# Mutating a minibinder against a DUF1311 domain-containing protein

The target is a DUF1311 domain-containing protein from unclassified *Synechococcus*.

Target sequence: MKPFFFVALGLLLSAPLHAEEGPPLKKWKNVMDMAEQQNRAGRHDYACRHATNLAHFMNEENYELQQRQAPQKMIQDLMQLEIDWQAYVGKYCSYQPPIQRSGFWDTINGL

Starting minibinder: MITAKELREIQVKIRELIASPSSSSEKIAELIDDYQEAKQELADGKLTSKRMSRLQNLVEEVMSSQ

The two are predicted to dock like this:
């Protein structure tokens, strides 16, 4: 059973009537489901790696949205998705420290 | 041959794939895994042009399967 009710409530609070240009939350959640599928298939190490990699990507994406001055609602929606996802990372990995917000590209470019 | 710019461009393409209604979630997950591993290798000073070429080929393969 998917937690679609919680997601739908969040969309109602943020952008209840967005049409074709709505946030890509459905695709994000489908990608997130890949980790759960791996976990249920008994591939717990892959589930942990997928979940961790996705958390890293969400974190960097949120950083990029802030730097590009994306609409605040879009940033908040993706931040909430990242926060919710950190609980699943702990589930799959026997919890490792979650991804810190960072300017990864700023650090690399400073080298 | 190794550039942070190429990885940043791949990050942008992954963002576009996530926004695309026709893209495969399984392929996107696979691409995100490869991208994050390349990022870690860059941070460790171990990213090779061979890894970058493989990653770019995977991006092209996923985009062409739209």
């Amino acid at each position: 059973m998917k937690p679609f009710f919680f997601v739908a409530l969040g969309l109602l609070l943020s952008a209840p009537l967005h049409a074709e240009e709505g946030p890509p939350l459905k695709k994000w959640k489908n990608v997130m489901d890949m980790a759960e599928q791996q976990n249920r298939a008994g591939r717990h190490d892959y589930a942990c790696r997928h979940a961790t990699n996705l958390a890293h990507f969400m974190n960097e994406e949120n950083y990029e949205l802030q730097q590009r001055q994306a609409p605040q609602k879009m940033i908040q929606d993706l931040m909430q998705l990242e926060i919710d996802w950190q609980a699943y990372v702990g589930k799959y990995c026997s919890y490792q420290p979650p991804i810190q917000r960072s300017g990864f590209w700023d650090t690399i470019n400073g080298l | 041959m190794i550039t942070a710019k190429e990885l940043r461009e791949i990050q942008v393409k992954i963002r576009e794939l996530i926004a695309s209604p026709s893209s495969s979630s399984e392929k996107i997950a696979e691409l995100i895994d490869d991208y994050q591993e390349a990022k870690q290798e860059l941070a460790d000073g171990k990213l090779t042009s061979k890894r970058m070429s493989r990653l770019q080929n995977l991006v092209e393969e996923v985009m062409s399967s739209q």

Every structure and every binding outcome below is a computer prediction; none was measured in an assay.

## Y35→R

How's binding affected by Y35→R, made on the starting design?

Negatively, and by a large margin, according to the prediction. Y35 sits in the binder's helix 2, where it lies against two aromatic target residues, F57 and W105. With R35, the model no longer settles on a dependable placement, so there are no new contacts to read. A likely reason is the loss of the aromatic ring that faced those two residues. The starting design remains the running best.

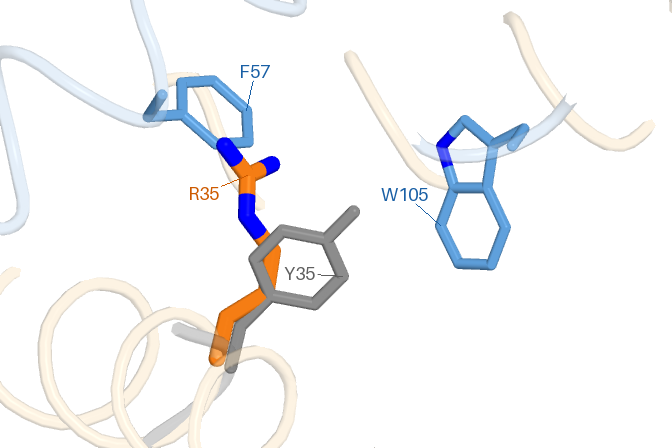
Close-up of Y35→R laid onto the earlier design's pose, with the old side chain in gray, the new one in orange and the target's F57 and W105 in blue. Dashes in these pictures mark polar contacts in a single prediction; the description keeps to bonds found in a majority of the models.

## Q11→R

Does Q11→R, also made on the starting design, cost us anything in binding to the target?

No, it is predicted to gain binding, and plainly so. In helix 1 of the binder, Q11 rests against the target's F57 and hydrogen-bonds to its W105. R11 keeps F57, gives up W105, and forms salt bridges with the target's E60 and E64. Elsewhere, the binder's I18 loses its contact with the target's P24. The gain probably comes from placing a positive charge beside two negative ones. This design becomes the running best, and R11 is carried forward.

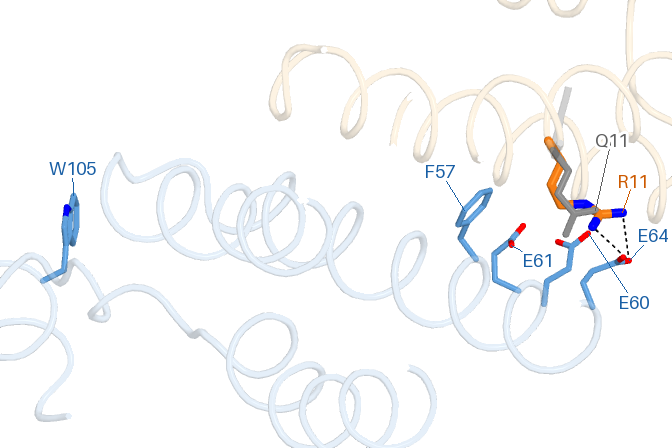
Close-up of Q11→R with the target's F57, E60, E61, E64 and W105.

## E37→Q

With E37→Q added to the running best, is binding to the target tightened or loosened?

Loosened, by the look of the prediction, though not drastically. E37, in the binder's helix 2, makes a salt bridge with the target's R49. Q37 is similar in size but uncharged, and is left with only a marginal contact there. The binder's D33 partly steps in with its own salt bridge to R49, but loses its hydrogen bond to the target's H50, and the binder's I28 comes away from K27. The missing negative charge opposite R49 is the likeliest cause. E37 stays in the running best.

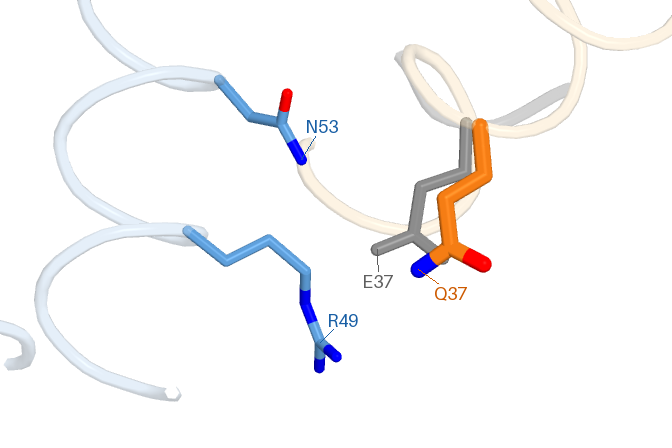
Close-up of E37→Q with the target's R49 and N53.

## A29→L

Could A29→L weaken the interaction with the target?

Unlikely; it is predicted to stay about the same. A29 is a small residue in the binder's helix 2, set against the target's M34. The larger L29 keeps M34 and also meets the target's V31, A35 and L54. In addition, the binder's I18 regains P24, and its E37 gains a hydrogen bond to N53.

Why don't all these extra contacts help? The contacts themselves don't say, which is a useful warning against simply counting them. The running best keeps A29.

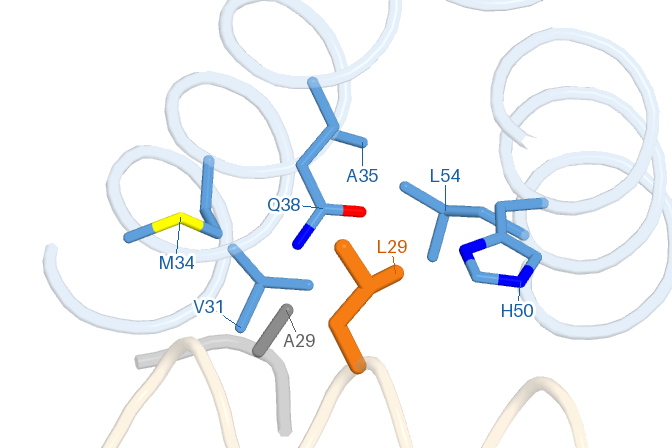
Close-up of A29→L with the target's V31, M34, A35, Q38, H50 and L54.

## I32→W

What happens to binding if we go with I32→W?

It is predicted to get much weaker. I32, in the binder's helix 2, nestles among the target's N53, L54 and F57. Once W32 takes its place, the model finds no placement it can stand behind. Tryptophan is also nonpolar, but far bulkier than isoleucine, so a lack of room is a reasonable guess. I32 stays.

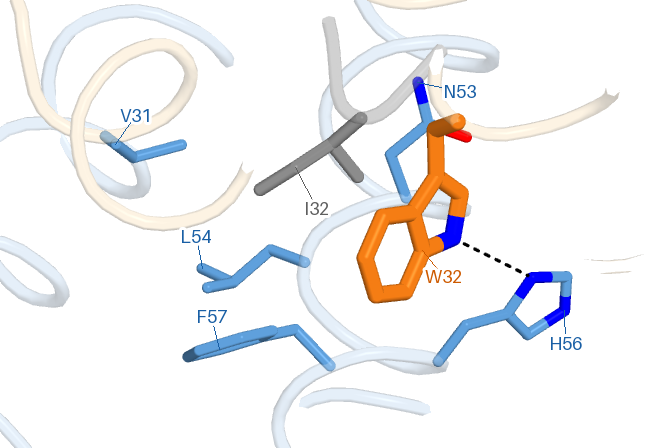
Close-up of I32→W with the target's V31, N53, L54, H56 and F57.

## K39→M

Tighter or looser binding after K39→M?

Looser, and by a lot, in the prediction. K39 lies in the binder's helix 2. In the starting design it leans on the target's F104 and W105, but in the running best it forms a salt bridge with the target's E60. M39 has no charge to offer and makes only a slight contact with E60. The lost charge pairing probably accounts for much of the damage. The running best keeps K39.

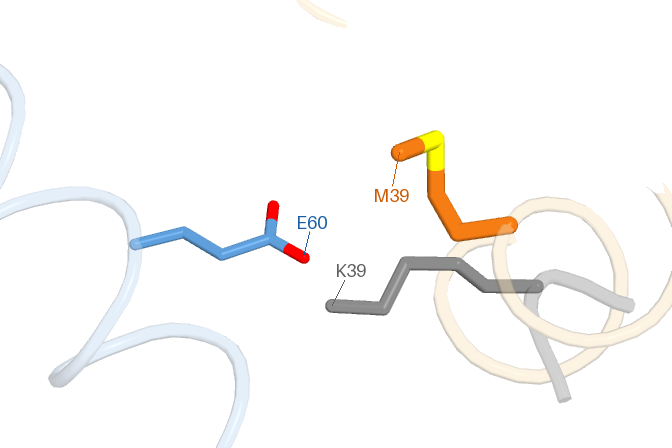
Close-up of K39→M with the target's E60.

## A19→K

How's binding affected by A19→K?

It isn't, really; the predicted change is negligible. A19 is at the end of the binder's helix 1, at the very edge of the interface, with no more than a glancing contact with the target's P24. K19 does much the same. The neighboring I18 recovers its own contact with P24, without any visible benefit. A side chain that meets so little of the target probably has little influence, whatever its charge. A19 is kept.

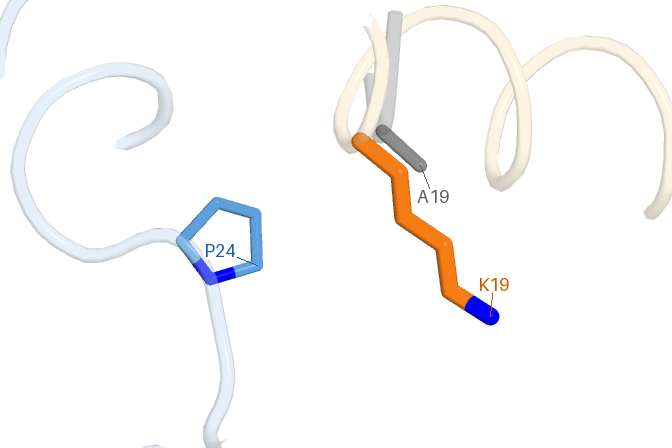
Close-up of A19→K with the target's P24.

## Y35→V

Does Y35→V cost us anything in binding to the target?

Yes, a great deal of binding is predicted to be lost. In the running best, the binder's Y35 lies against the target's F57 and hydrogen-bonds to its E60. V35 is nonpolar but has neither an aromatic ring nor a hydroxyl group, and the model can't place this design reliably. Arginine, which also lacks the ring, fares just as badly here. That fits a need for tyrosine's aromatic character, though the two failures can't separate the ring's role from the hydroxyl's. Y35 stays in the running best.

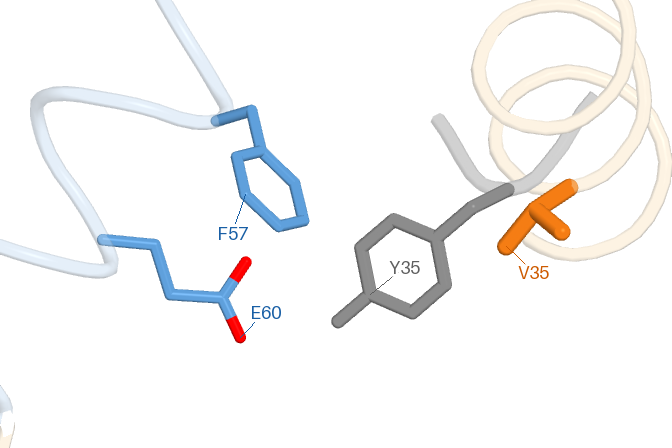
Close-up of Y35→V laid onto the earlier design's pose, with the target's F57 and E60.

## Q36→L

With Q36→L, is binding to the target tightened or loosened?

Loosened, by the look of the prediction, and severely. Q36, in the binder's helix 2, touches the target's N53, H56 and F57. L36 holds on to N53 alone. The binder's I18 picks up a contact with F57, but that doesn't make up for the change.

Is leucine simply too greasy for this spot? The contacts don't show that; what they show is that H56 and F57 are no longer covered by this side chain, which may be what hurts. Q36 remains for now.

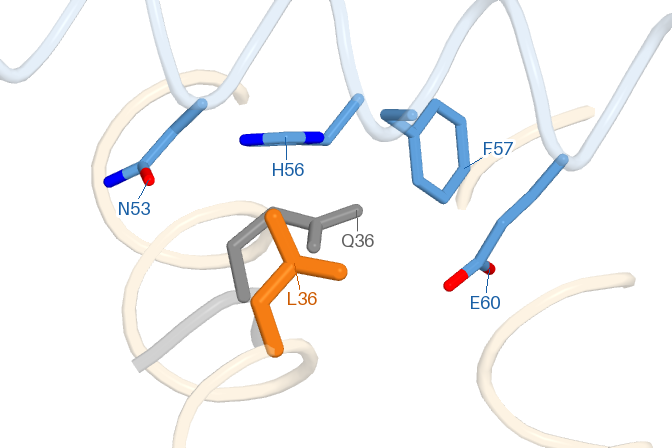
Close-up of Q36→L with the target's N53, H56, F57 and E60.

## E37→K

Could E37→K weaken the interaction with the target?

Yes, it likely weakens it, with a large predicted loss. The binder's E37 pairs with the target's R49, while K37 makes no lasting contact with the target at all. Other parts of the interface shift too. The binder's I18 gains F57 but loses K27, A29 reaches H50, S23 loses its backbone hydrogen bond to K27, and R15 is no longer close to the like-charged R68. The probable cause is repulsion, since lysine sets a positive charge against the positive R49. Neutral glutamine does less harm here, which fits. E37 is retained.

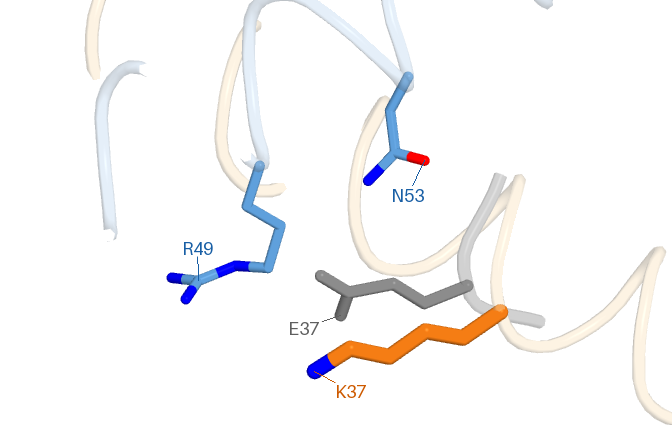
Close-up of E37→K with the target's R49 and N53.

## D33→F

What happens to binding if we go with D33→F?

It gets weaker in the prediction, by a clear but not extreme amount. The binder's D33, in helix 2, hydrogen-bonds to the target's H50 and N53 and also lies against H50. F33 covers R49, H50 and N53, but has no polar group with which to keep those hydrogen bonds. Meanwhile the binder's R15 comes to rest against R68, and E37 gains a hydrogen bond to N53. On this polar patch, a broad greasy surface seems a poor exchange for hydrogen bonds. D33 stays.

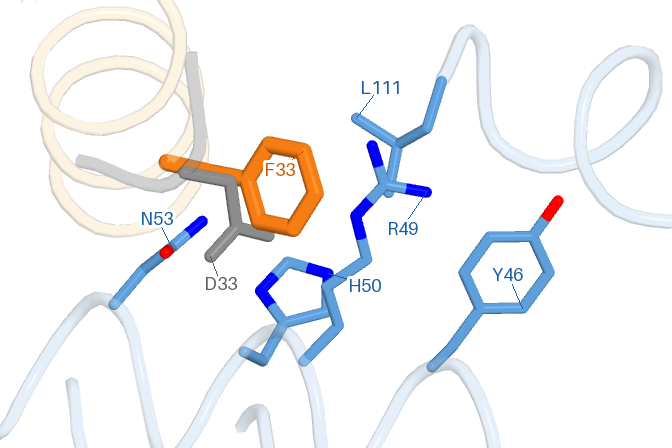
Close-up of D33→F with the target's Y46, R49, H50, N53 and L111.

## R15→E

Tighter or looser binding after R15→E?

Looser, with a large predicted drop. R15, in the binder's helix 1, forms a salt bridge with the target's E61, despite sitting near the like-charged R68. With E15, the binder takes up a different pose altogether, in which this residue hydrogen-bonds to the target's W28 and also touches F57. A negative charge facing E61 would be expected to repel it, which may be why the original arrangement is abandoned. The running best keeps R15.

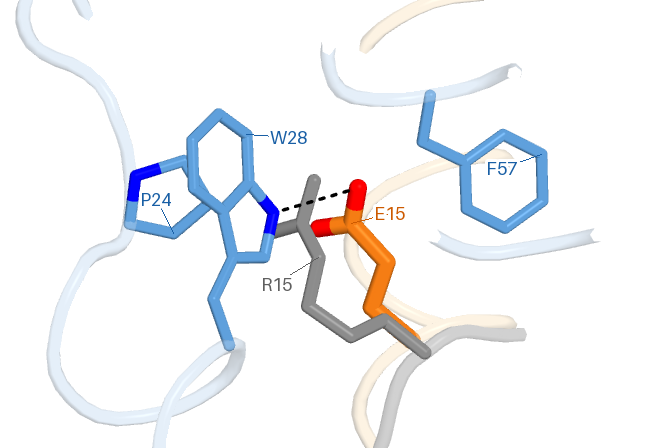
Close-up of R15→E, with the old binder laid onto the new pose and the target's P24, W28 and F57 shown.

## R15→N

How's binding affected by R15→N?

Negatively, and again strongly, as predicted. The binder's R15 starts from the same salt bridge with the target's E61. N15 is shorter and carries no charge, and the model arrives at no trustworthy placement for the design. Taken with the glutamate result, this suggests that removing the repulsion isn't enough; the position seems to need a positive charge to answer E61. R15 stays.

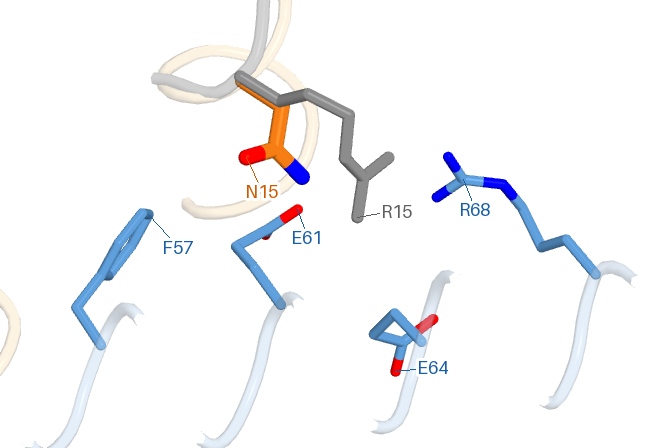
Close-up of R15→N laid onto the earlier design's pose, with the target's F57, E61, E64 and R68.

## A29→D

Does A29→D cost us anything in binding to the target?

Yes, much of the binding is predicted to be lost. The binder's A29 sits against the target's M34, a nonpolar neighbor. D29 brings a negative charge to that spot, and the model can't settle on where the binder goes. Leucine, larger but nonpolar, is tolerated at the same position, so charge looks like a likelier culprit than size. A29 is kept.

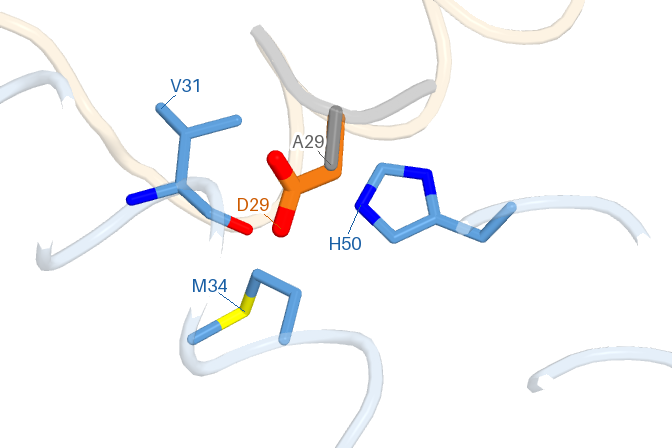
Close-up of A29→D laid onto the earlier design's pose, with the target's V31, M34 and H50.

## I28→L

With I28→L, is binding to the target tightened or loosened?

Loosened, by the look of the prediction, and heavily. I28, in the binder's helix 2, rests against the target's K27 and V31. L28 is just as nonpolar and about the same size, yet no reliable placement emerges.

What explains so large a loss from so mild a mutation? Nothing in the contacts does. The two side chains branch differently, but whether that matters here is open. I28 stays in the running best.

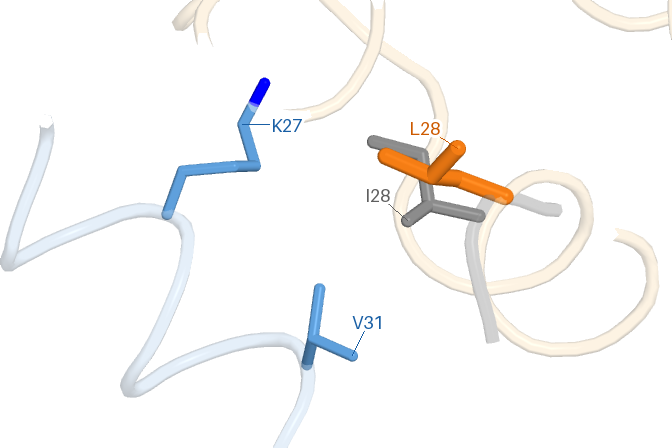
Close-up of I28→L laid onto the earlier design's pose, with the target's K27 and V31.

## I14→W

Could I14→W weaken the interaction with the target?

Yes, it likely weakens it, and the predicted loss is large. The binder's I14, in helix 1, lies against the target's F57. An aromatic partner for F57 might sound attractive, but with W14 the model offers no placement worth trusting. Tryptophan's extra bulk may be more than this spot can take. I14 remains.

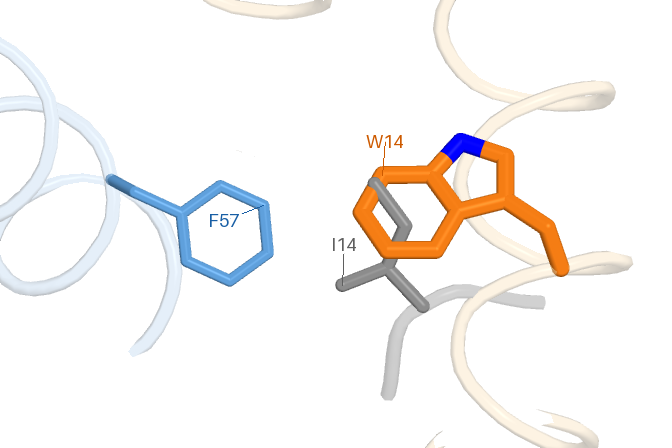
Close-up of I14→W laid onto the earlier design's pose, with the target's F57.

## Q36→I

What happens to binding if we go with Q36→I?

It improves, plainly, in the prediction. I36 touches the same three target residues as Q36 did: N53, H56 and F57. The binder's E37 also gains a hydrogen bond to N53.

Why would isoleucine help where leucine fails? Both are nonpolar, so greasiness alone can't be the answer. The visible difference is that I36 keeps H56 and F57 covered while L36 does not. This design becomes the running best, and I36 joins R11.

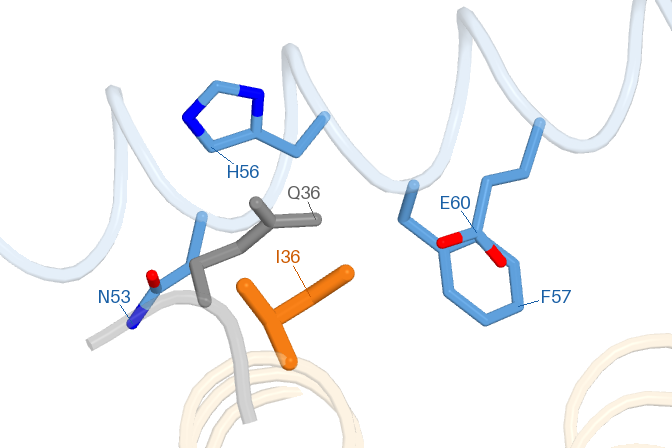
Close-up of Q36→I with the target's N53, H56, F57 and E60.

## D34→H

Tighter or looser binding after D34→H?

Neither, really; the prediction is about level. The binder's D34, in helix 2, has only a faint contact with the target's R49, and H34 has no steady contact with the target. With so little at stake, a small effect is unsurprising. D34 stays, and the running best is unchanged.

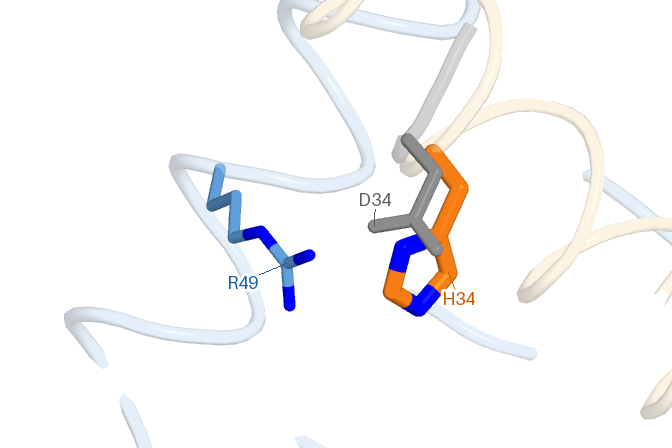
Close-up of D34→H with the target's R49.

## The overall best design

Which design comes out on top? It is the one carrying Q11→R and Q36→I together, and it is predicted to bind far better than the starting design.

Final sequence: MITAKELREIRVKIRELIASPSSSSEKIAELIDDYIEAKQELADGKLTSKRMSRLQNLVEEVMSSQ

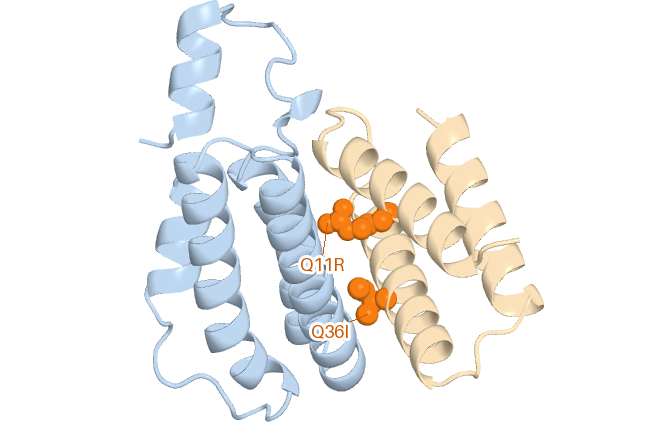
The whole final complex, with the target in pale blue, the binder in pale orange and the side chains that differ from the start as orange spheres.

## What does this target want from a binder?

Above all, the predictions favor charges that answer the target's own. Its acidic residues E60, E61 and E64 call for positive side chains, supplied by the binder's R11, R15 and K39. Its R49 calls for a negative one at position 37, where neutral glutamine is predicted to cost binding and lysine to cost far more. D33 works beside it, with a salt bridge to R49 and hydrogen bonds to H50 and N53, and phenylalanine is a poor substitute.

What belongs around F57? The predictions favor Y35, which also hydrogen-bonds to E60, together with the nonpolar I14, I18, I32 and I36. Tryptophan is best avoided at 14 and 32. Position 36 accepts isoleucine but not leucine, so a nonpolar side chain helps only if it suits the spot. I28 is similarly unforgiving toward leucine, for reasons that remain unclear.

And near M34? Position 29 should stay nonpolar: alanine and leucine are predicted to do about equally well, while aspartate does badly. Positions 19 and 34, with little contact, appear free to vary, at least for the single mutation tried at each.